# Side-chain replacements in an antibody Fv directed at a host attachment protein

The site studied on this host attachment protein from Pseudomonadota poses a mixed chemical problem. Acidic and basic side chains lie among aromatic and aliphatic ones, so a binder must cover nonpolar surface while accommodating charges of both signs.

Target sequence: MTIIYPHTALIGVADGGGAKFFRNPGQGGSLALQAEGDFQPAHGACNSPAGHRPPGEPSKETQEAAFAKQLANELYRRAHIADFAALVLIADPQTLGQIRPSLHKEVQSRMISEHAKTLIKASIKDIERSLS

Starting Fv: VH: QVQLQQSGAELVKPGASVKLSCTPSGFTIRDGSVQWVKQRPEQGLEWIGRIDPLQGIIKYDPKFQGKATITADTSSNTAYLQLSSLTSEDTAVYYCASRVRISSDSKLSLYWGQGTTVTVSS VL: DIEMTQSPSSLGVSVGEKVTMSCKSSQNLYDGNNDPYFLAWYQQKPGQSPKLLIYWVSDRFSGVPDRFTGTGSGTDFTLTISSVKAEDLAVYYCQQSNYDSSTFGAGTKLELK

Co-folded model of the target and the binder:
Amino acid sequence: MTIIYPHTALIGVADGGGAKFFRNPGQGGSLALQAEGDFQPAHGACNSPAGHRPPGEPSKETQEAAFAKQLANELYRRAHIADFAALVLIADPQTLGQIRPSLHKEVQSRMISEHAKTLIKASIKDIERSLS
Amino acid sequence: QVQLQQSGAELVKPGASVKLSCTPSGFTIRDGSVQWVKQRPEQGLEWIGRIDPLQGIIKYDPKFQGKATITADTSSNTAYLQLSSLTSEDTAVYYCASRVRISSDSKLSLYWGQGTTVTVSS
Amino acid sequence: DIEMTQSPSSLGVSVGEKVTMSCKSSQNLYDGNNDPYFLAWYQQKPGQSPKLLIYWVSDRFSGVPDRFTGTGSGTDFTLTISSVKAEDLAVYYCQQSNYDSSTFGAGTKLELK
């Protein structure tokens, strides 16, 4: 089955600690992704080794859940102002499982596909092949 | 130039219906979110509802359920507001407004139509 | 079913004066998960369509002068004009929006003394 990617579709590639955004300019419907930038929360602001260690220091899973929520909130901000009409998410199954429950329904309504793949370090060409 | 063009003024009788149009130039109605806003003479703005044509989402303020019908026709590139069972309280200017991203390198834009005056007279 | 209350309803000012106007919501616009609610400010001059000034509580729309500043959180939001110009005479509306609905305040009319 061939997916048609709409004009200015937003492609998000994530793992538990980072995300990269790509955009398809919509030139005739073919996939020709352009990097739009990285979304990285302020890990240093949330991870202060000395003097900021409360009881019950967060586990890796808790830190990944917090990142997933931050990413979901960013997608919501963009969806609300119509920054994208269509969204594709690519992430490993665990990361997708953390992102999905946090997605606002305004984002969910714009999602055209999910891909359970680890591509955060992949080249643009590999990402394009994975979406073909 | 990017703009929203609305249909002309309407003078109508109580009990009739009217259908107002909102047509963008410079972008496709499918790519945006279109809202409708009512403003009675010398009064404030009232949100009627919105349509997101690509997603097929239509939302209304409860006060306008049954009064207003919002649609979009992608083939004519036009959004519509239909008002039914008109009364004097429906006399107002009706605006359409659209949030849309036009290109990969543009920032968000918000466009307002010029407004359509509807006058309901007995 | 969110109500937006603006105050004052009108305000007389002199050119160069600092002006502050308030917009209060009947419900917290930021939910318990810190999901953003969208609060915007509009300017409307007689016979014209509204113009967007501020979105996301505090972000200036393209072309809006630095003298316009939006602040606030929770239920309390403020638009400030640091030094009023004659061209700023208008009615100012706040708007909240979410997935299901949107609500405008009743407006604050800014006029010269």

Numbering is sequential along each chain and follows no antibody scheme. Binder residues are marked VH or VL, and unmarked residues belong to the target. All structures and binding outcomes are computational estimates, and none has been measured.

In the starting model, VL Phe38, VL Trp56 and VH Leu108 cover the helix running through Tyr76, Arg77, His80 and Ile81. VH Arg101 pairs with Glu36 and Asp83, and VL Asp100 with Lys105. Each step modifies the baseline, the best design so far, and is judged against it.

1. Replacing VL phenylalanine 38 with histidine and VL serine 97 with asparagine is predicted to leave binding about the same. The histidine still lies against Tyr76 and His80 and adds hydrogen bonds to both, while the asparagine meets His80 more fully. The new bonds may only repay the cost of taking polar groups out of water. The baseline stands.

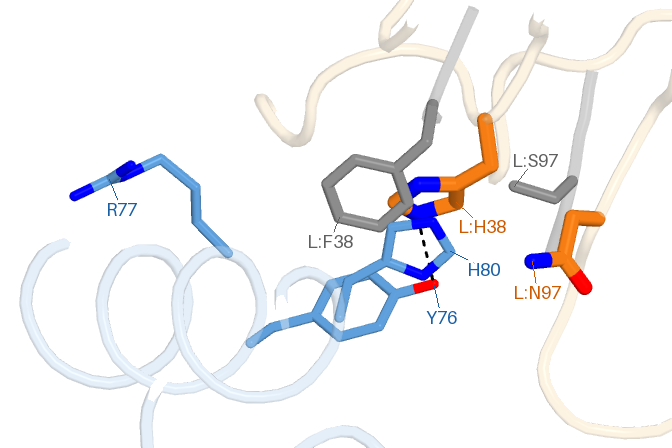
VL phenylalanine 38 to histidine and VL serine 97 to asparagine beside Tyr76, Arg77 and His80, with old side chains gray, new ones orange and target residues blue. In every panel, a dashed line is a polar contact in that particular model; some don't hold up in repeat predictions, and the text doesn't count them.

2. VH arginine 101 to glutamate, with VL tyrosine 99 to lysine, is predicted to impair binding severely. The arginine bridges Glu36 and Asp83, and the tyrosine rests on His104, Lys105 and Glu106. The variant cannot be placed reliably, but repulsion between the glutamate and the two bridged acids is a plausible contributor.

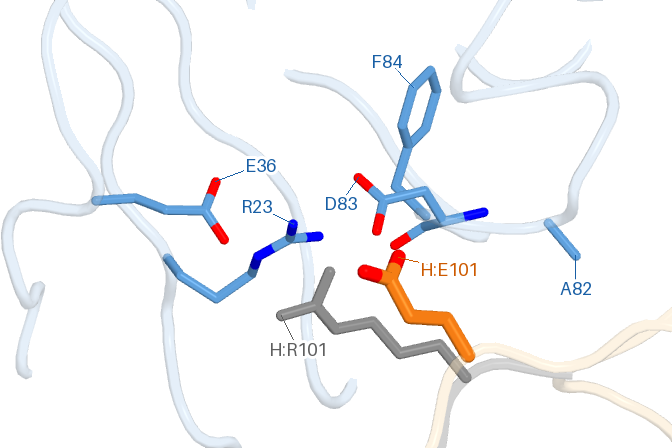
VH arginine 101 to glutamate, superimposed on the baseline pose, near Arg23, Glu36 and Asp83.

3. The pair VH leucine 54 to isoleucine and VL tyrosine 99 to leucine is inferior by the score. The isoleucine keeps the contact with Ala85, whereas VL Leu99 leaves Lys105 and reaches Tyr76 and His80 in a shifted pose. Loss of the aromatic ring may matter, though neither replacement is tested alone.

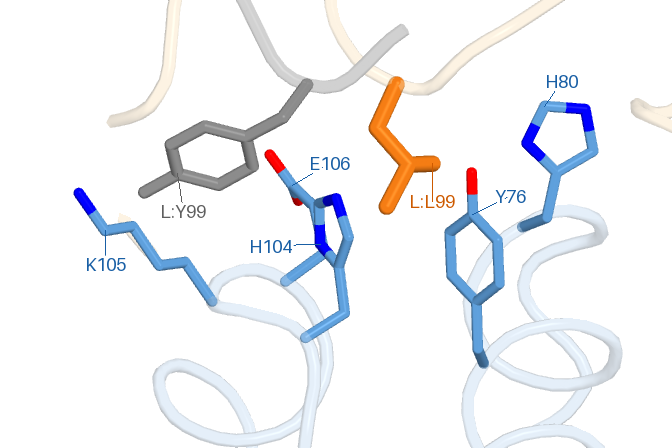
VL tyrosine 99 to leucine among Tyr76, His80, His104, Lys105 and Glu106.

4. VH arginine 101 to tyrosine and VL tyrosine 99 to valine are together predicted to be very harmful. No dependable pose emerges. A neutral tyrosine cannot reproduce the salt bridges to Glu36 and Asp83, and valine probably covers less of the surface around Lys105.

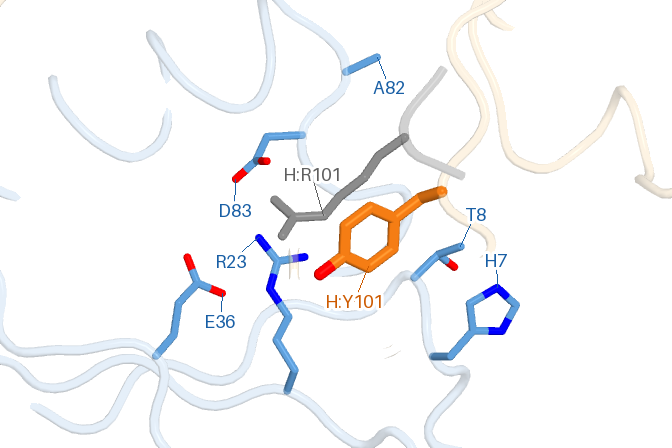
VH arginine 101 to tyrosine near Arg23, Glu36, Ala82 and Asp83.

5. VH serine 104 to arginine, with VL aspartate 35 to serine, is predicted to improve binding. The VH position trades a glancing contact with Glu36 for one with Gln34, and the VL position now brushes Tyr76 as well as Asn73. Such faint contacts do not explain the gain, although the more positive net charge might contribute. Both replacements enter the baseline.

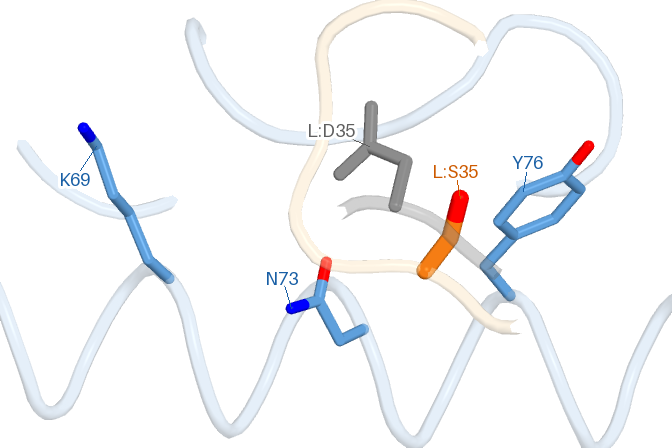
VL aspartate 35 to serine beside Lys69, Asn73 and Tyr76.

6. VL serine 97 to aspartate is predicted to be harmless but no help. Where serine only grazes His80, aspartate makes hydrogen bonds to it, including one involving backbone. A salt bridge from VH Asp52 to Arg110 disappears, perhaps offsetting them, and the replacement is not kept.

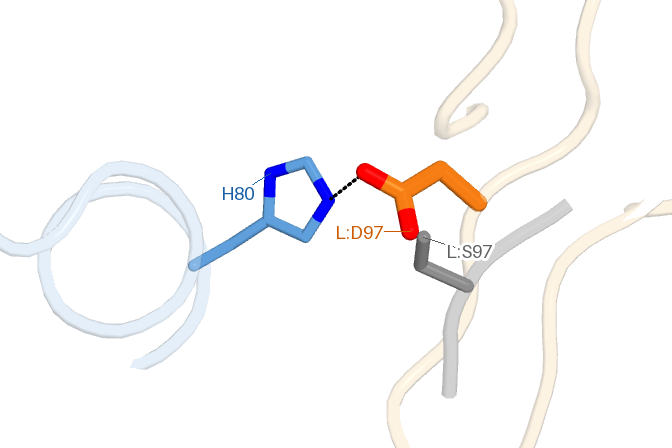
VL serine 97 to aspartate next to His80.

7. With VL serine 97 to threonine and VL asparagine 98 to arginine, the design is far inferior by the score. The threonine hydrogen-bonds to His80 and presses against it, while the arginine skims Tyr76 and His80 from a previously unengaged position. The pose moves, and VH Arg99 loses its bond to the His80 backbone, suggesting that the local gains disturb a better arrangement.

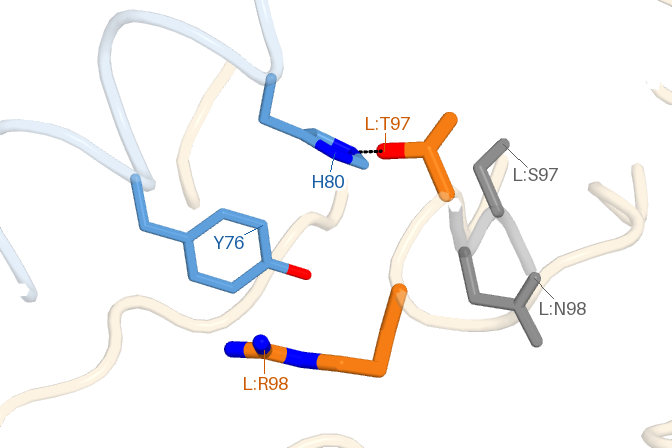
VL serine 97 to threonine and VL asparagine 98 to arginine beside Tyr76 and His80.

8. VH arginine 99 to aspartate, with VL serine 97 to threonine, is predicted to impair binding greatly. In the baseline, the arginine hydrogen-bonds to the backbone and side chain of His80 and lies on Ile81. The variant has no trustworthy pose. A short carboxylate is unlikely to replace that long hydrogen-bond donor, but the threonine, also present in step 7, may share the blame.

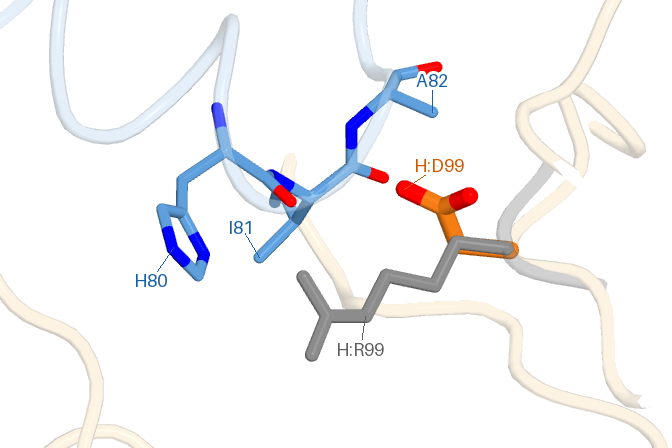
VH arginine 99 to aspartate, overlaid on the baseline pose, with His80, Ile81 and Ala82.

9. VH glutamine 55 to asparagine is superior by the score. Glutamine bonds to the Ala85 backbone and leans on Ser109 and Arg110, whereas asparagine, one methylene shorter, bonds to the Ser109 backbone. Elsewhere VL Trp56 gains a hydrogen bond to His80, though VL Asp100 nears the similarly charged Glu106. The shorter amide may let the Fv seat better, and it is carried forward.

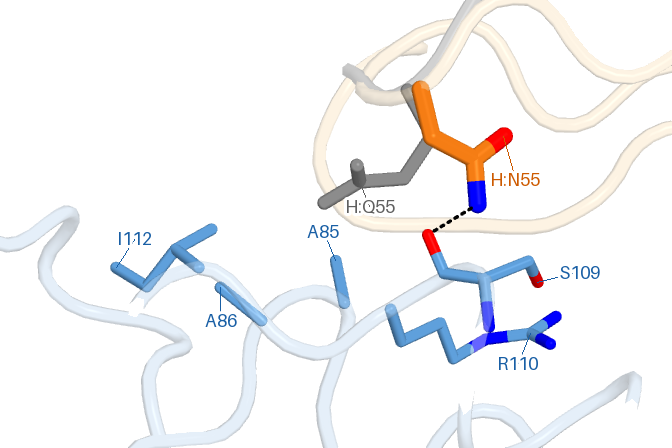
VH glutamine 55 to asparagine near Ala85, Ser109 and Arg110.

10. For VH aspartate 52 to serine with VL phenylalanine 38 to asparagine, the predicted effect is very harmful. The aspartate pairs with Arg110, and the phenylalanine covers Tyr76, Arg77 and His80. The new contacts cannot be assigned reliably. Since the variant with histidine at VL 38 is tolerated in step 1, loss of a ring there is a reasonable suspect.

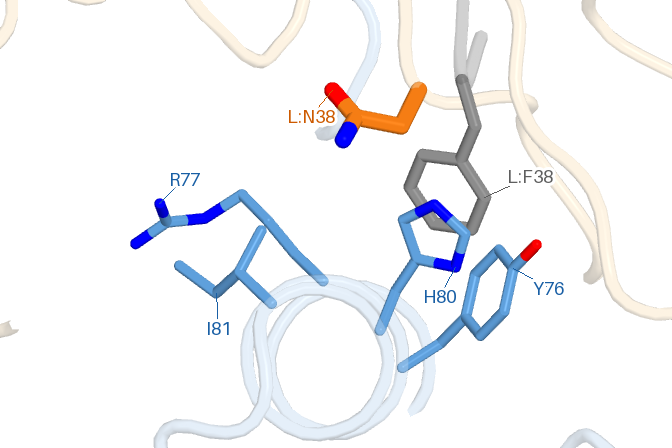
VL phenylalanine 38 to asparagine beside Tyr76, Arg77, His80 and Ile81.

11. VH asparagine 55 to aspartate, with VL phenylalanine 38 to isoleucine, is far inferior by the score. The pose is again uncertain. Aspartate lacks the amide donor that may serve the Ser109 backbone, and branched isoleucine may fit the helix less well than a flat ring. Either could account for the loss.

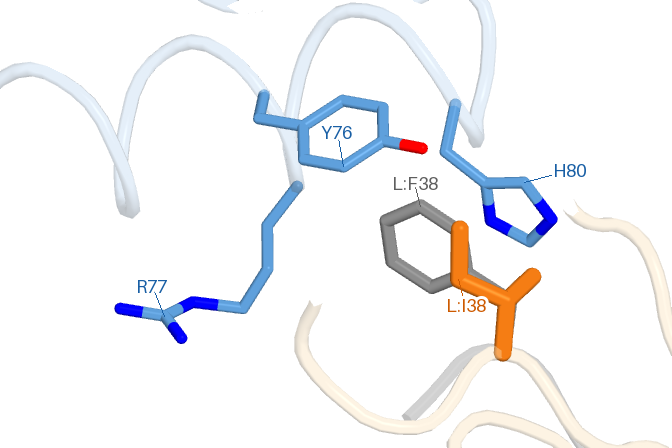
VL phenylalanine 38 to isoleucine, placed on the baseline pose, with Tyr76, Arg77 and His80.

12. VH aspartate 52 to leucine and VH aspartate 105 to glutamate leave predicted binding essentially unchanged. Leucine exchanges the Arg110 salt bridge for packing and removes a negative charge near Glu106, which now pairs with VH Lys59. The glutamate just reaches Asp83, where its predecessor has no lasting contact. Gains and losses appear to cancel, so the baseline stays.

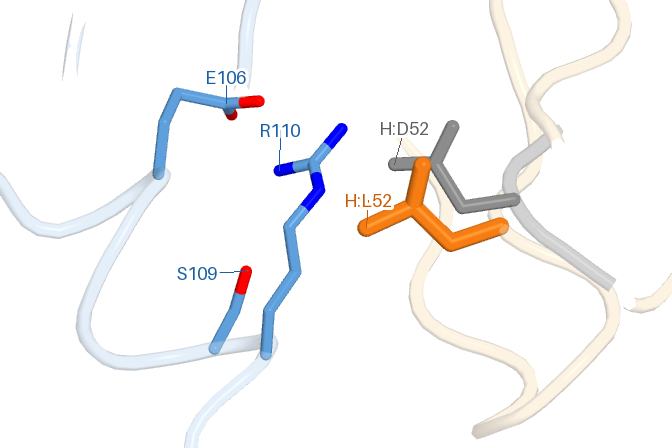
VH aspartate 52 to leucine near Glu106, Ser109 and Arg110.

13. VH leucine 54 to arginine, with VL proline 36 to glycine, is predicted to impair binding sharply. A hydrogen bond to the Ala85 backbone replaces packing on that residue, and glycine gives up the proline's contacts with Tyr76 and Arg77. The pose shifts, and VH Asp31 loses its bond to His7. Reduced nonpolar contact and a looser VL loop are both possible causes.

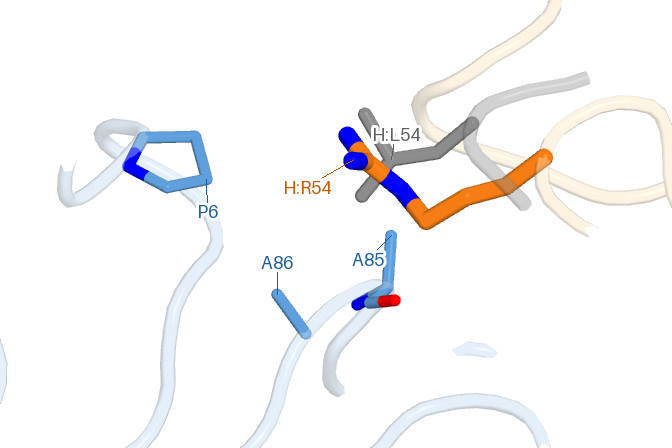
VH leucine 54 to arginine beside Pro6, Ala85 and Ala86.

14. VH aspartate 52 to leucine, with VH leucine 54 to phenylalanine, is predicted to be helpful. VH Leu52 again rests on Arg110, and VH Lys59 pairs with Glu106. The phenyl ring extends the contact at Ala85 to Pro6 and Ala86. Comparison with step 12 points to this wider nonpolar coverage, although the ring is not tested alone. Both replacements join the baseline.

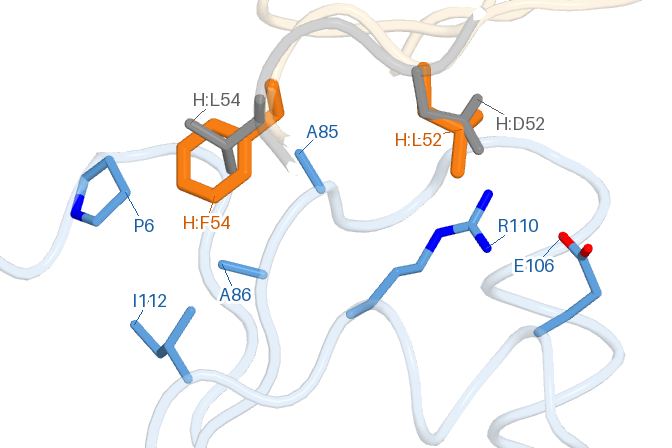
VH leucine 54 to phenylalanine and VH aspartate 52 to leucine with Pro6, Ala85, Ala86, Glu106 and Arg110.

15. The combination of VH arginine 30 to isoleucine and VL asparagine 34 to threonine is inferior by the score. Either residue at VH 30 scarcely meets Ala85, while the threonine exchanges a backbone hydrogen bond with Asn73 for contact with Tyr76. Salt bridges from VH Arg50 and VH Lys59 to Glu106 also vanish, and these losses may outweigh packing gained elsewhere.

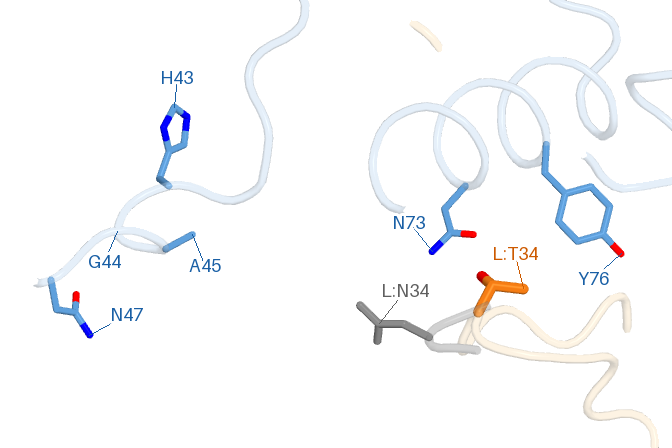
VL asparagine 34 to threonine near Ala45, Asn73 and Tyr76.

16. VH valine 100 to phenylalanine is predicted to be very harmful. Both side chains make only marginal contact with Ile81 and Ala82, so local contacts offer no explanation. Some packing is gained elsewhere, but the same salt bridges to Glu106 are lost, suggesting that the bulky ring disturbs the interface indirectly.

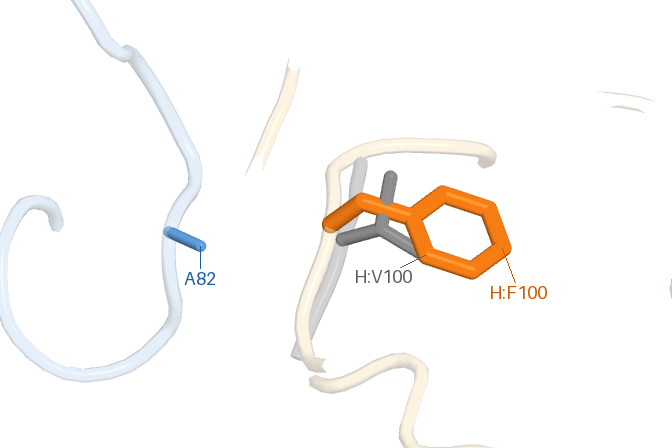
VH valine 100 to phenylalanine next to Ala82.

The best design overall is that of step 14, which has a confidently modelled interface and is far superior to the start by the score. It carries VH Leu52, VH Phe54, VH Asn55, VH Arg104 and VL Ser35.

Final Fv: VH: QVQLQQSGAELVKPGASVKLSCTPSGFTIRDGSVQWVKQRPEQGLEWIGRILPFNGIIKYDPKFQGKATITADTSSNTAYLQLSSLTSEDTAVYYCASRVRISRDSKLSLYWGQGTTVTVSS VL: DIEMTQSPSSLGVSVGEKVTMSCKSSQNLYDGNNSPYFLAWYQQKPGQSPKLLIYWVSDRFSGVPDRFTGTGSGTDFTLTISSVKAEDLAVYYCQQSNYDSSTFGAGTKLELK

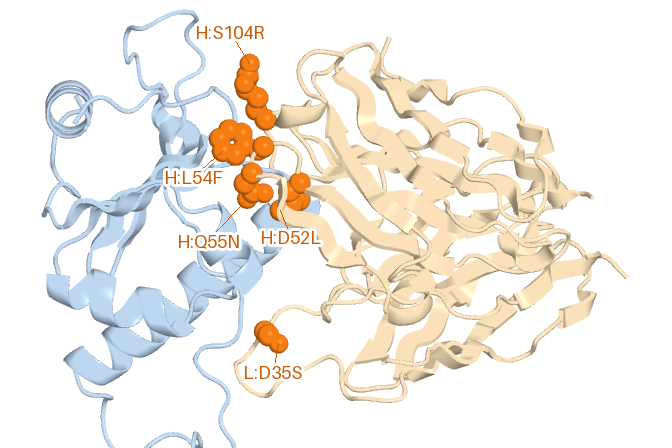
The final complex, with the target pale blue, the binder pale orange and side chains that differ from the start as orange spheres.

The predictions favor a binder that covers the helix from Tyr76 to Ile81 with rings and nonpolar side chains, here VL Pro36, VL Phe38, VL Trp56 and VH Leu108. They favor arginine at VH 99 for the His80 backbone and at VH 101 for Glu36 and Asp83. In the second VH binding loop, the preferred combination is leucine at VH 52 against Arg110, phenylalanine at VH 54 over Pro6, Ala85 and Ala86, and a short neutral amide at VH 55 for the Ser109 backbone. Complementary charges complete the interface, with VH Arg50 and VH Lys59 facing Glu106 and VL Asp100 facing Lys105.

The predictions disfavor a bulky ring at VH 100. On the weaker evidence of paired replacements, they also disfavor giving up the arginines at VH 99 and VH 101 or the rings at VL 36, VL 38 and VL 99. Extra hydrogen bonds to His80 from VL 38 or VL 97 bring no predicted advantage in the variants tried.